# Side-chain requirements for a nanobody against UPF0235 protein DI551_01360

The site on the bacterial UPF0235 protein DI551_01360 poses a mixed chemical problem. Nonpolar side chains on a helix lie beside an aspartate-rich loop and a strand edge, so a binder must cover hydrophobic surface while giving nearby charges and backbone groups partners or access to water.

Target sequence: MGLKDDLTALVDDRGLLHVHVTPKASAERIKIERRADSTVQIRIYVTCAPEDGKANKAVIALLSKTLAVPKTSLTVLRGDTARDKTIMVQYPH

Starting nanobody: DVQLQESGGGLVQAGGSLRLSCAASGSVSSFDRMGWWRQAPGKEREFVARIFSSGSIDLADSVKGRFTISIDSAENTLALQMNRLKPEDTAVYYCFAFGKGLYWGQGTQVTVSS

The predicted pose of the binder on its target:
């Protein structure tokens, strides 16, 4: 399956997607990683500086492109720290 | 890890019904969600249906009122009941499950003739 399909499958029943963000990466990308405990983590890499406002905008832009949904369908609801974020995904999927 | 095996695909005339099943090597009760995707010839894969451990169900607009998704804990399977089938439902249907990992089946062919 492709990345779009995998990400869509990972949105929970409250419309939430849980991601781990790495700023100042060499390139923007999204990776779905299996961790040592067999759980799955969505890792998002952005090139901008680590300030929360810049990272949030870059994350929204990258997710919008990957999921093929408008940016307005995506809202950062905040995580416990700067790295771990919860994104609300509003339809159409 | 977890293996998913679809069954129940086949050839059916328009207006007919099919029931797909997905057997899991692990307990279906251990997954946060399970569901079905499909891919028609020459088209991108698309979401069909999913059921969450909470009991919540999402269905694609194109199948609402015609398809029903369910989990049979006794048989340890996920099912998709497909009624009033149309030629545009012709596709390979893939089972998926998410829990500790994200798992996909190999798919089963459904062909709806006019």
């Amino acid at each position: 399956m492709g990345l779009k399909d995998d990400l869509t499958a990972l949105v929970d029943d409250r419309g939430l997607l849980h991601v781990h963000v790495t700023p100042k990466a060499s390139a923007e990308r999204i990776k779905i990683e299996r961790r040592a405990d067999s759980t799955v983590q969505i890792r998002i890499y952005v090139t901008c500086a680590p300030e929360d406002g810049k990272a949030n905008k870059a994350v929204i832009a990258l997710l919008s492109k990957t999921l093929a949904v408008p940016k307005t369908s995506l809202t950062v609801l905040r995580g416990d720290t700067a790295r771990d974020k919860t994104i609300m995904v509003q339809y159409p999927h | 890890d977890v293996q998913l095996q679809e069954s129940g695909g086949g050839l059916v005339q328009a207006g007919g019904s099919l029931r797909l099943s997905c057997a899991a090597s692990g307990s279906v009760s251990s997954f946060d969600r399970m569901g079905w995707w499909r891919q028609a010839p020459g088209k991108e894969r698309e979401f069909v249906a999913r059921i969450f451990s909470s009991g919540s169900i999402d269905l694609a607009d194109s199948v609402k009122g015609r398809f029903t998704i369910s989990i049979d804990s006794a048989e340890n399977t996920l099912a998709l009941q497909m009624n009033r089938l149309k030629p545009e439902d012709t596709a390979v249907y893939y089972c998926f499950a998410f829990g500790k990992g994200l798992y996909w089946g190999q798919g089963t062919q459904v062909t709806v003739s006019s």

All structures and outcomes here are computed, and none has been confirmed by experiment. Each candidate is made from the reference, the best design so far, and compared with it. Numbering is sequential along each chain and follows no antibody scheme.

## 1. D32S+K100Q

Binder Asp32 in CDR1 has no steady contact, while Lys100 in CDR3 rests against target Ser38 and pairs its backbone with Thr39 and Val40. The variant's predicted grip is far looser than that of the starting design. It cannot be placed reliably, so the cause remains unclear.

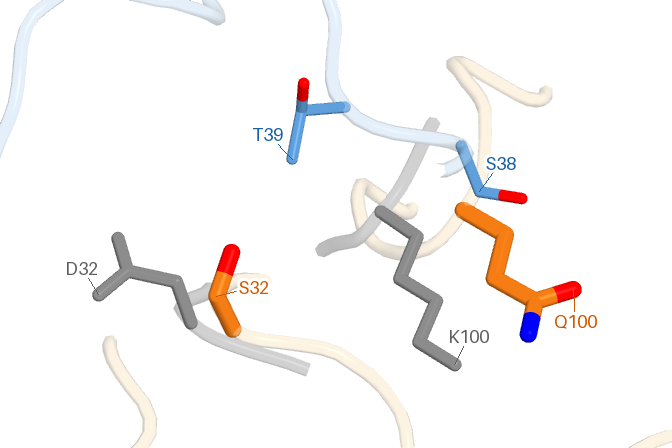
D32S+K100Q near target Ser38 and Thr39, with old side chains gray, new ones orange and target residues blue. In every panel, a dashed line is a polar contact in that particular model; the text follows the consensus of the predictions, so the two can differ.

## 2. F96V+Y103E

In the binder's CDR3, Phe96 lies against target Ala9 and Tyr103 grazes target Arg34. Following F96V+Y103E, the target is predicted to be bound better, and this candidate becomes the reference. Glu103 forms a salt bridge with Arg34 and Val96 only brushes Ala9, while hydrogen bonds to target Asp5 and Thr39 disappear. The gain could come from either the new charge or the reduced bulk.

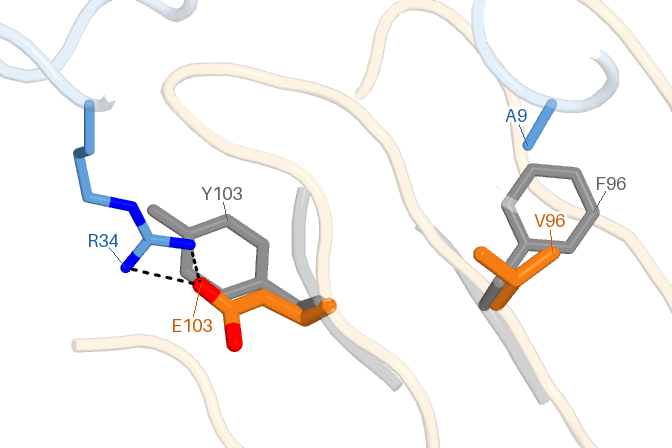
F96V+Y103E with target Ala9 and Arg34.

## 3. R33S+F52I

Binder Arg33 in CDR1 hydrogen-bonds to the backbone of target Ala9, Leu10 and Val11 and touches Asp12. Binder Phe52 in CDR2 covers target Asp12 and Asp13. Judged against the reference, the pair confers greatly diminished predicted binding. No dependable complex emerges, plausibly because serine is too short to replace arginine's hydrogen bonds, although F52I may share the cost.

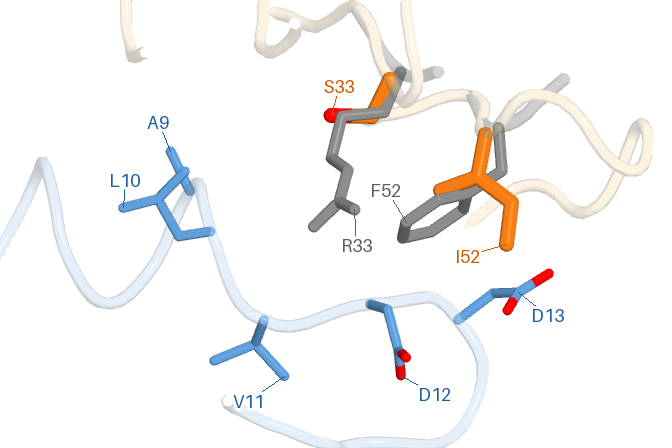
R33S+F52I laid onto the earlier pose, with target Ala9 through Asp13.

## 4. R50W+S56H

In the binder's CDR2, Arg50 hydrogen-bonds to the backbone of target Thr8 and Val11, and Ser56 skims target Asp13. Should the binder carry both mutations, its affinity is expected to fall sharply. Its position becomes uncertain. A rigid indole with a single donor may be a poor substitute for arginine at the end of the target helix.

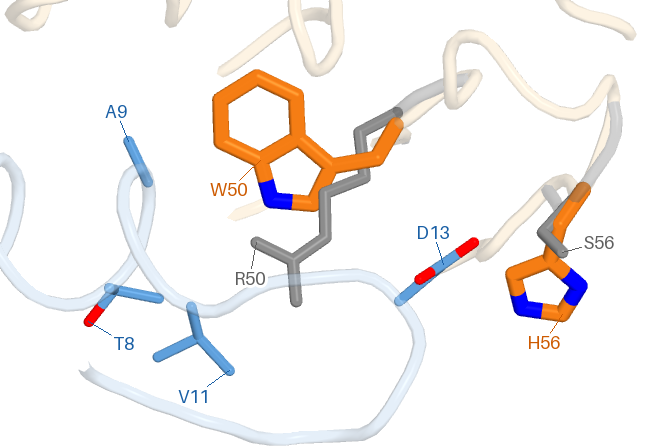
R50W+S56H laid onto the earlier pose, with target Thr8, Val11 and Asp13.

## 5. S54E+S56T

Binder Ser54 in CDR2 hydrogen-bonds to target Asp13, which Ser56 just reaches. The predicted effect on binding is strongly unfavorable. No clear binding mode remains, perhaps because Glu54 replaces a hydrogen-bond donor with a negative charge beside the aspartate.

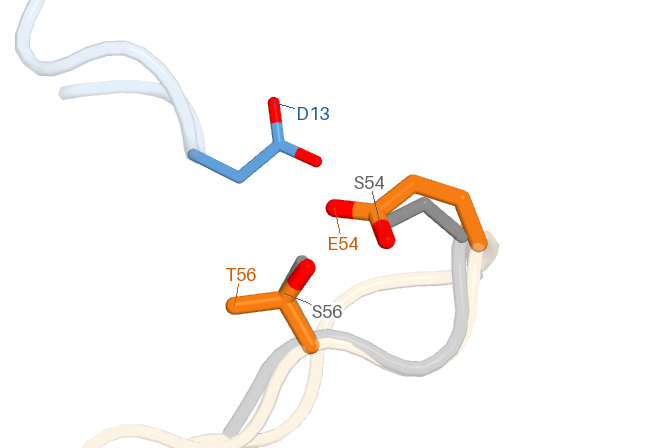
S54E+S56T laid onto the earlier pose, with target Asp13.

## 6. F52R+F98I

Binder Phe52 covers target Asp12 and Asp13, and Phe98 in CDR3 meets target Leu10 and Val40. The modelled variant engages the target less strongly than the reference does. Arg52 gains a salt bridge with Asp13, and Ile98 trades Val40 for Ala9. However, binder Arg33 and Arg50 lose some bonds to the target backbone, and binder Asp58 approaches the like charge of Asp13. These costs may outweigh the new ion pair.

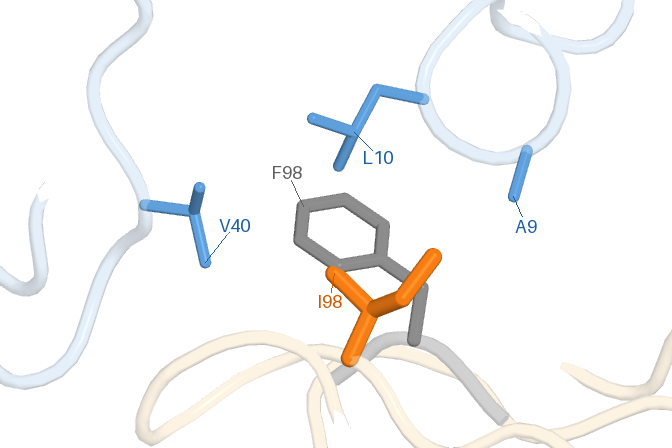
F98I with target Ala9, Leu10 and Val40.

## 7. R50E+F52I

Binder Arg50 bonds to the backbone of target Thr8 and Val11, while Phe52 lies over target Asp12 and Asp13. The variant's computed grip is much looser than before. Its placement is unresolved. Glutamate cannot donate to backbone carbonyls and may also be repelled by the acidic loop.

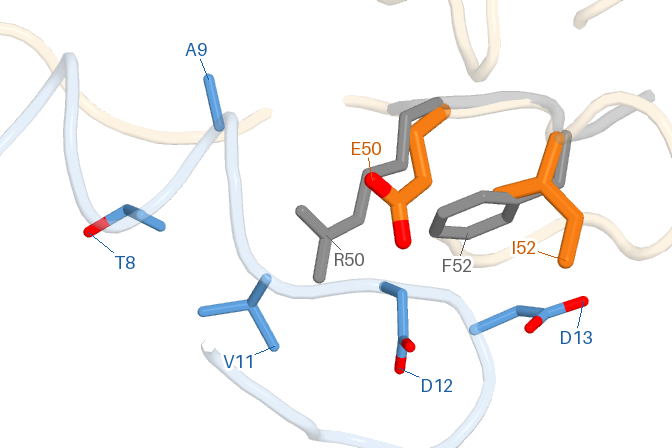
R50E+F52I laid onto the earlier pose, with target Thr8, Val11, Asp12 and Asp13.

## 8. R33Y+R50M

Together, binder Arg33 and Arg50 hydrogen-bond to the target backbone from Thr8 to Val11. Following their replacement, the target is expected to be bound far worse than by the reference. No trustworthy arrangement is found, probably reflecting the loss of both positive charges and most of their donors.

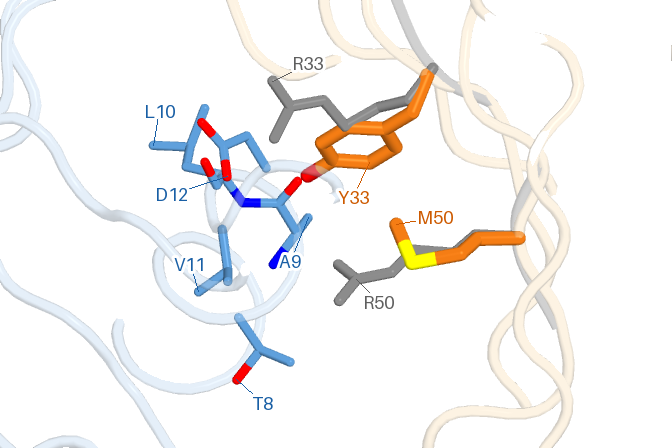
R33Y+R50M laid onto the earlier pose, with target Thr8 through Asp12.

## 9. G101P+L102W

In the binder's CDR3, Gly101 lightly contacts target Arg34, Ser38 and Val40. Its neighbor Leu102 sits against target Asp6, Ala9 and Leu10 and makes a backbone hydrogen bond to Arg34. Relative to the reference, the mutations confer much weaker predicted binding. The complex is poorly defined. Proline may restrict the loop, and tryptophan may crowd the helix.

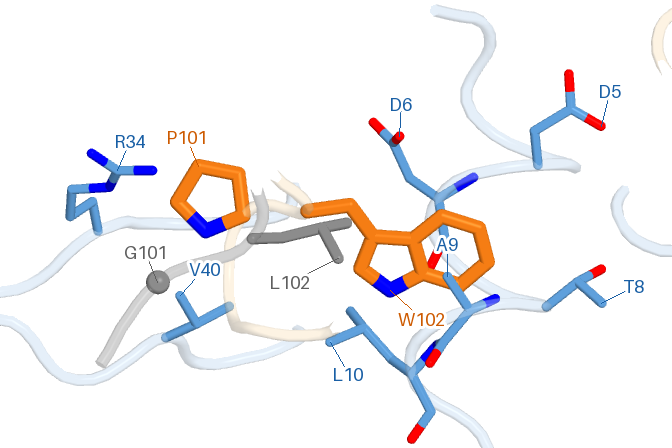
G101P+L102W laid onto the earlier pose, with target Asp6, Ala9, Leu10, Arg34 and Val40.

## 10. F52H+K100M

Binder Phe52 contacts target Asp12 and Asp13, while Lys100 meets target Ser38 and pairs with the backbone of Val40. With these mutations, predicted affinity drops steeply. The new contacts cannot be read with confidence. Methionine can still pair through its backbone, so the lost charge or the smaller, more polar ring at position 52 may be responsible.

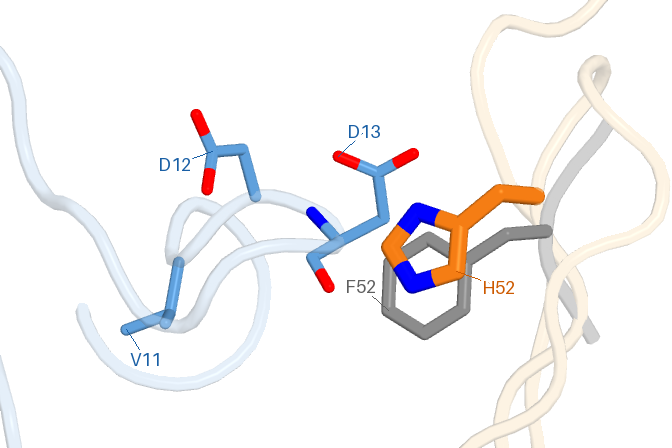
F52H with target Val11, Asp12 and Asp13.

## 11. F98L+E103Y

Binder Phe98 rests on target Leu10 and Val40, and Glu103 forms a salt bridge with target Arg34. The computed effect is strongly favorable, and this candidate becomes the reference. Leu98 keeps both nonpolar contacts, and the restored Tyr103 hydrogen-bonds to Arg34, so the salt bridge appears dispensable. The design now differs from the start only by F96V+F98L, suggesting that this smaller aliphatic pair fits the helix better than the phenylalanines.

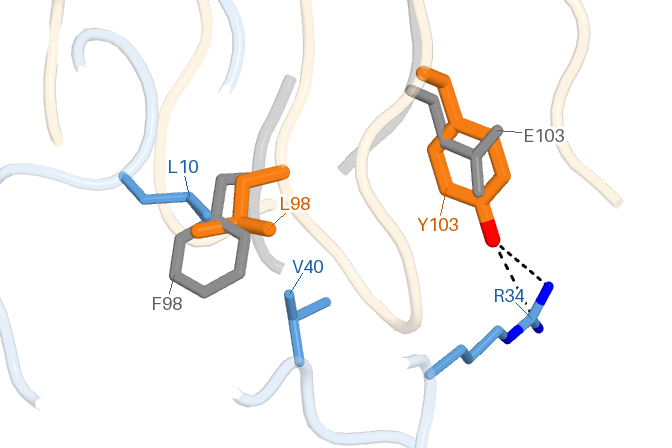
F98L+E103Y with target Leu10, Arg34 and Val40.

## 12. F52M+S56P

Binder Phe52 lies across target Asp12 and Asp13, with Ser56 at the fringe of Asp13. The variant is predicted to engage the target far less strongly than the reference. It finds no settled orientation. Methionine lacks a flat ring, and proline may distort CDR2.

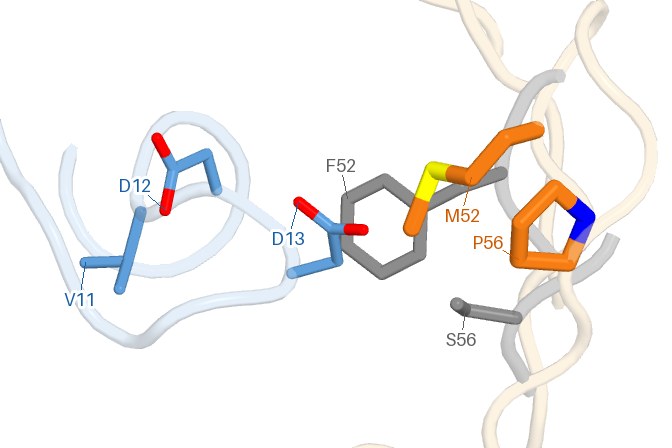
F52M+S56P with target Val11, Asp12 and Asp13.

## 13. G101S+L102F

Binder Gly101 grazes target Arg34 and Val40, and Leu102 sits against target Asp6 and Ala9. The modelled grip is far looser than before. No reliable geometry results, but both mutations add bulk where CDR3 may have little room.

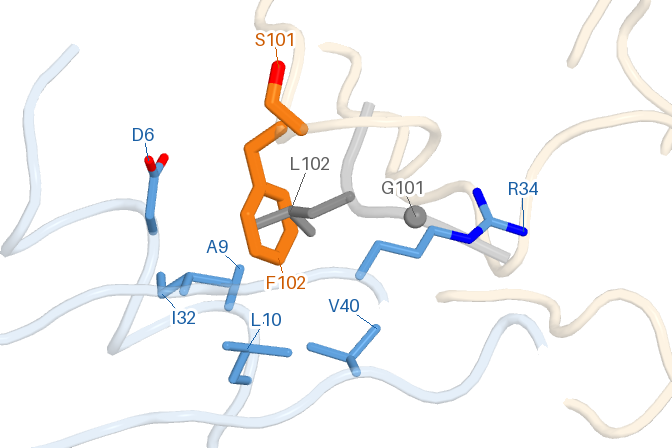
G101S+L102F with target Asp6, Ala9, Leu10, Arg34 and Val40.

## 14. L102M+Y103E

Binder Leu102 contacts target Asp6 and Ala9, and Tyr103 hydrogen-bonds to target Arg34. After these mutations, the target is predicted to be bound much worse. Met102 touches Asp6 and Leu10, Glu103 scarcely reaches Arg34, and binder Leu98 loses target Val40. The salt bridge of candidate 2 does not return, suggesting that it depends on the surrounding CDR3 packing.

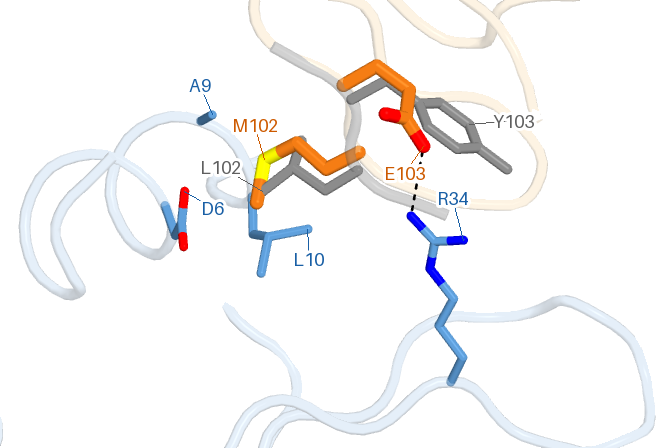
L102M+Y103E with target Asp6, Ala9, Leu10 and Arg34.

## 15. F52I+D58N

In the binder's CDR2, Phe52 covers target Asp12 and Asp13, whereas Asp58 has no persistent partner. Judged against the reference, the pair confers sharply diminished computed binding. The binder's placement is uncertain. Loss of the ring is the likelier cause, though an indirect role for Asp58 is possible.

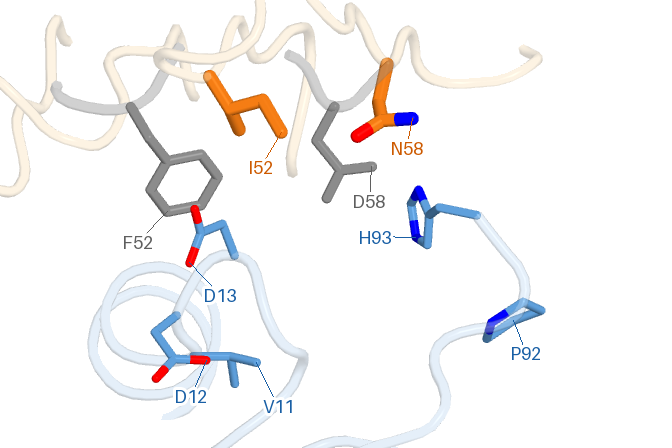
F52I+D58N with target Val11 through Asp13, Pro92 and His93.

## 16. F52Y+S56T

Binder Phe52 rests on target Asp12 and Asp13, and Ser56 brushes the latter. Should the binder carry F52Y+S56T, its affinity is expected to fall. Tyr52 keeps the ring contacts and hydrogen-bonds to the backbone of target Val11 and Asp12, while Thr56 settles against Asp13. Binder Arg50 loses its bond to Val11, so the new hydroxyl may partly compete with an existing donor.

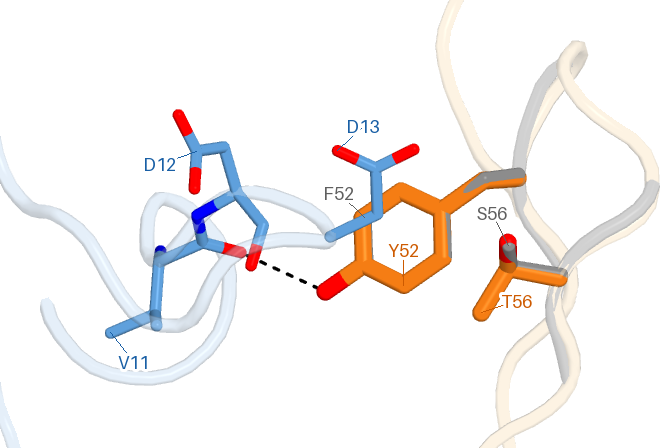
F52Y+S56T with target Val11, Asp12 and Asp13.

## 17. F52H+V96F

Binder Phe52 meets target Asp12 and Asp13, and Val96 makes marginal contact with target Ala9. The prediction for binding is strongly unfavorable. His52 retains both partners and Phe96 presses on Ala9, so the contacts alone do not explain the loss.

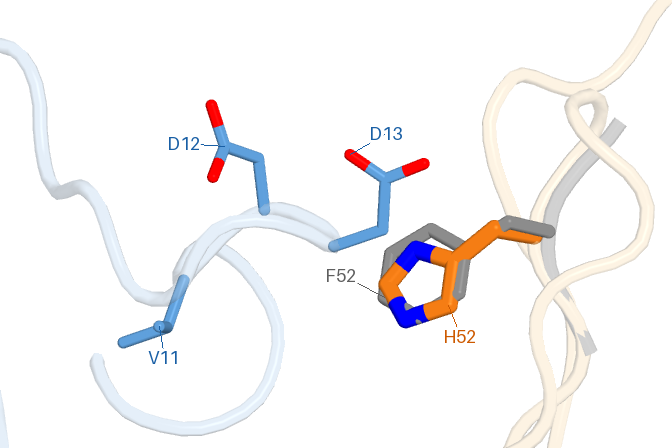
F52H with target Val11, Asp12 and Asp13.

## 18. S56R+G99N

Binder Ser56 skims target Asp13, and Gly99 in CDR3 just reaches target Ser38. The modelled variant engages the target more strongly than the reference and replaces it. Arg56 lies along Asp13 and hydrogen-bonds to its backbone. Asn99 has no steady contact, but binder Lys100 and Gly101 gain backbone bonds to target Val40 and Ser38, respectively. Binder Arg50 loses its bond to Val11, and Leu98 leaves Val40. Arginine's reach and charge, a shift in CDR3, or both may account for the gain.

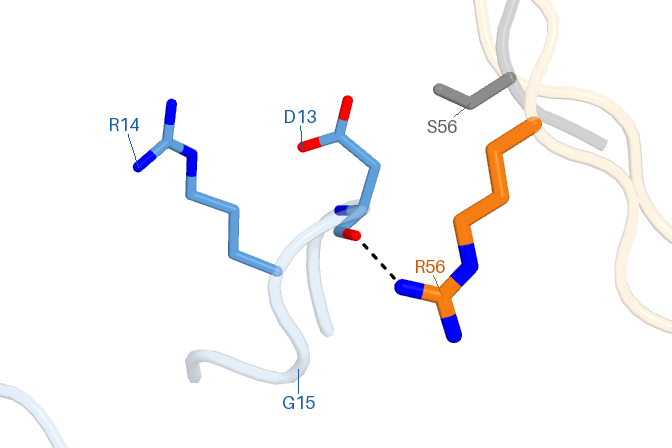
S56R with target Asp13, Arg14 and Gly15.

## 19. R56N+L59Q

In the binder's CDR2, Arg56 lies against target Asp13 and bonds to its backbone, while Leu59 makes no lasting contact. The variant's predicted grip is looser than before. Asn56 still hydrogen-bonds to Asp13 and binder Arg50 regains target Val11, but binder Lys100 leaves target Ser38. A short, neutral side chain may suit the acidic loop less well, although L59Q could also contribute.

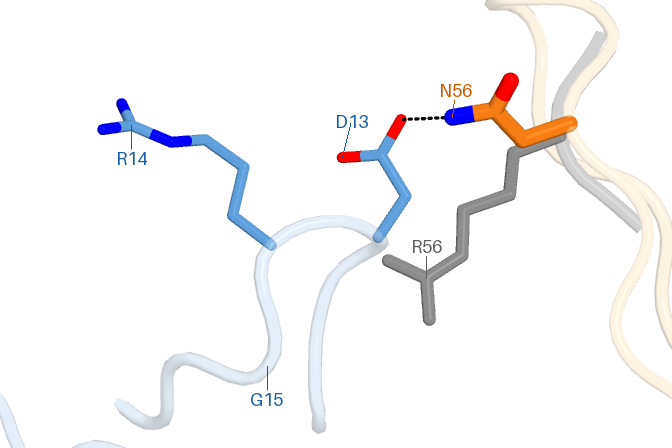
R56N with target Asp13, Arg14 and Gly15.

## Final design and target preferences

Candidate 18 is the best design overall. It carries S56R+F96V+F98L+G99N, has a confidently modelled interface and is predicted to bind far better than the start.

Final sequence: DVQLQESGGGLVQAGGSLRLSCAASGSVSSFDRMGWWRQAPGKEREFVARIFSSGRIDLADSVKGRFTISIDSAENTLALQMNRLKPEDTAVYYCVALNKGLYWGQGTQVTVSS

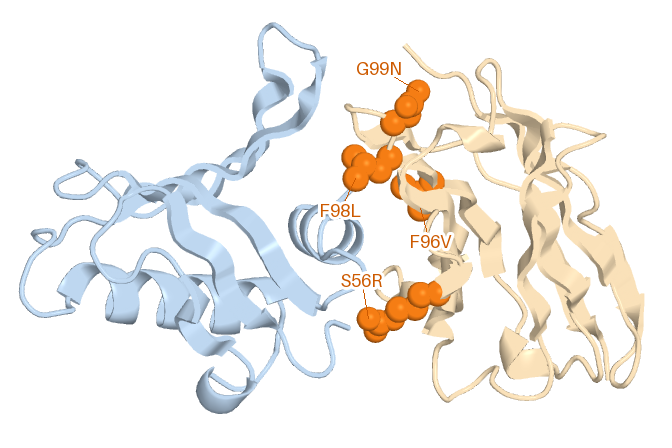
The final complex, with the target pale blue, the binder pale orange and side chains that differ from the start as orange spheres.

At the target's helix end and acidic loop, the predictions favor long, positively charged donors: binder Arg33 and Arg50 for the backbone from Thr8 to Val11, and Arg56 for Asp13. They also favor a small donor at binder position 54 and phenylalanine at 52. Every candidate replacing Phe52 fares worse, though each also carries a second mutation.

In CDR3, the predictions favor moderate aliphatic side chains, Val96, Leu98 and Leu102, near target Ala9 and Leu10. Binder Lys100 and Gly101 pair with the target strand through their backbones, and Tyr103 meets target Arg34. The binder's framework, left unmutated, adds Trp37, Arg45 and Trp104 around the target's N-terminal helix, with salt bridges from Asp1 to target Arg34 and from Glu44 to target Lys4.

The predictions disfavor removing the backbone-binding arginines, adding acidic residues at binder positions 50 or 54, and enlarging positions 101 and 102 together. They also caution against gaining a salt bridge or hydrogen bond without checking what the rest of the interface loses.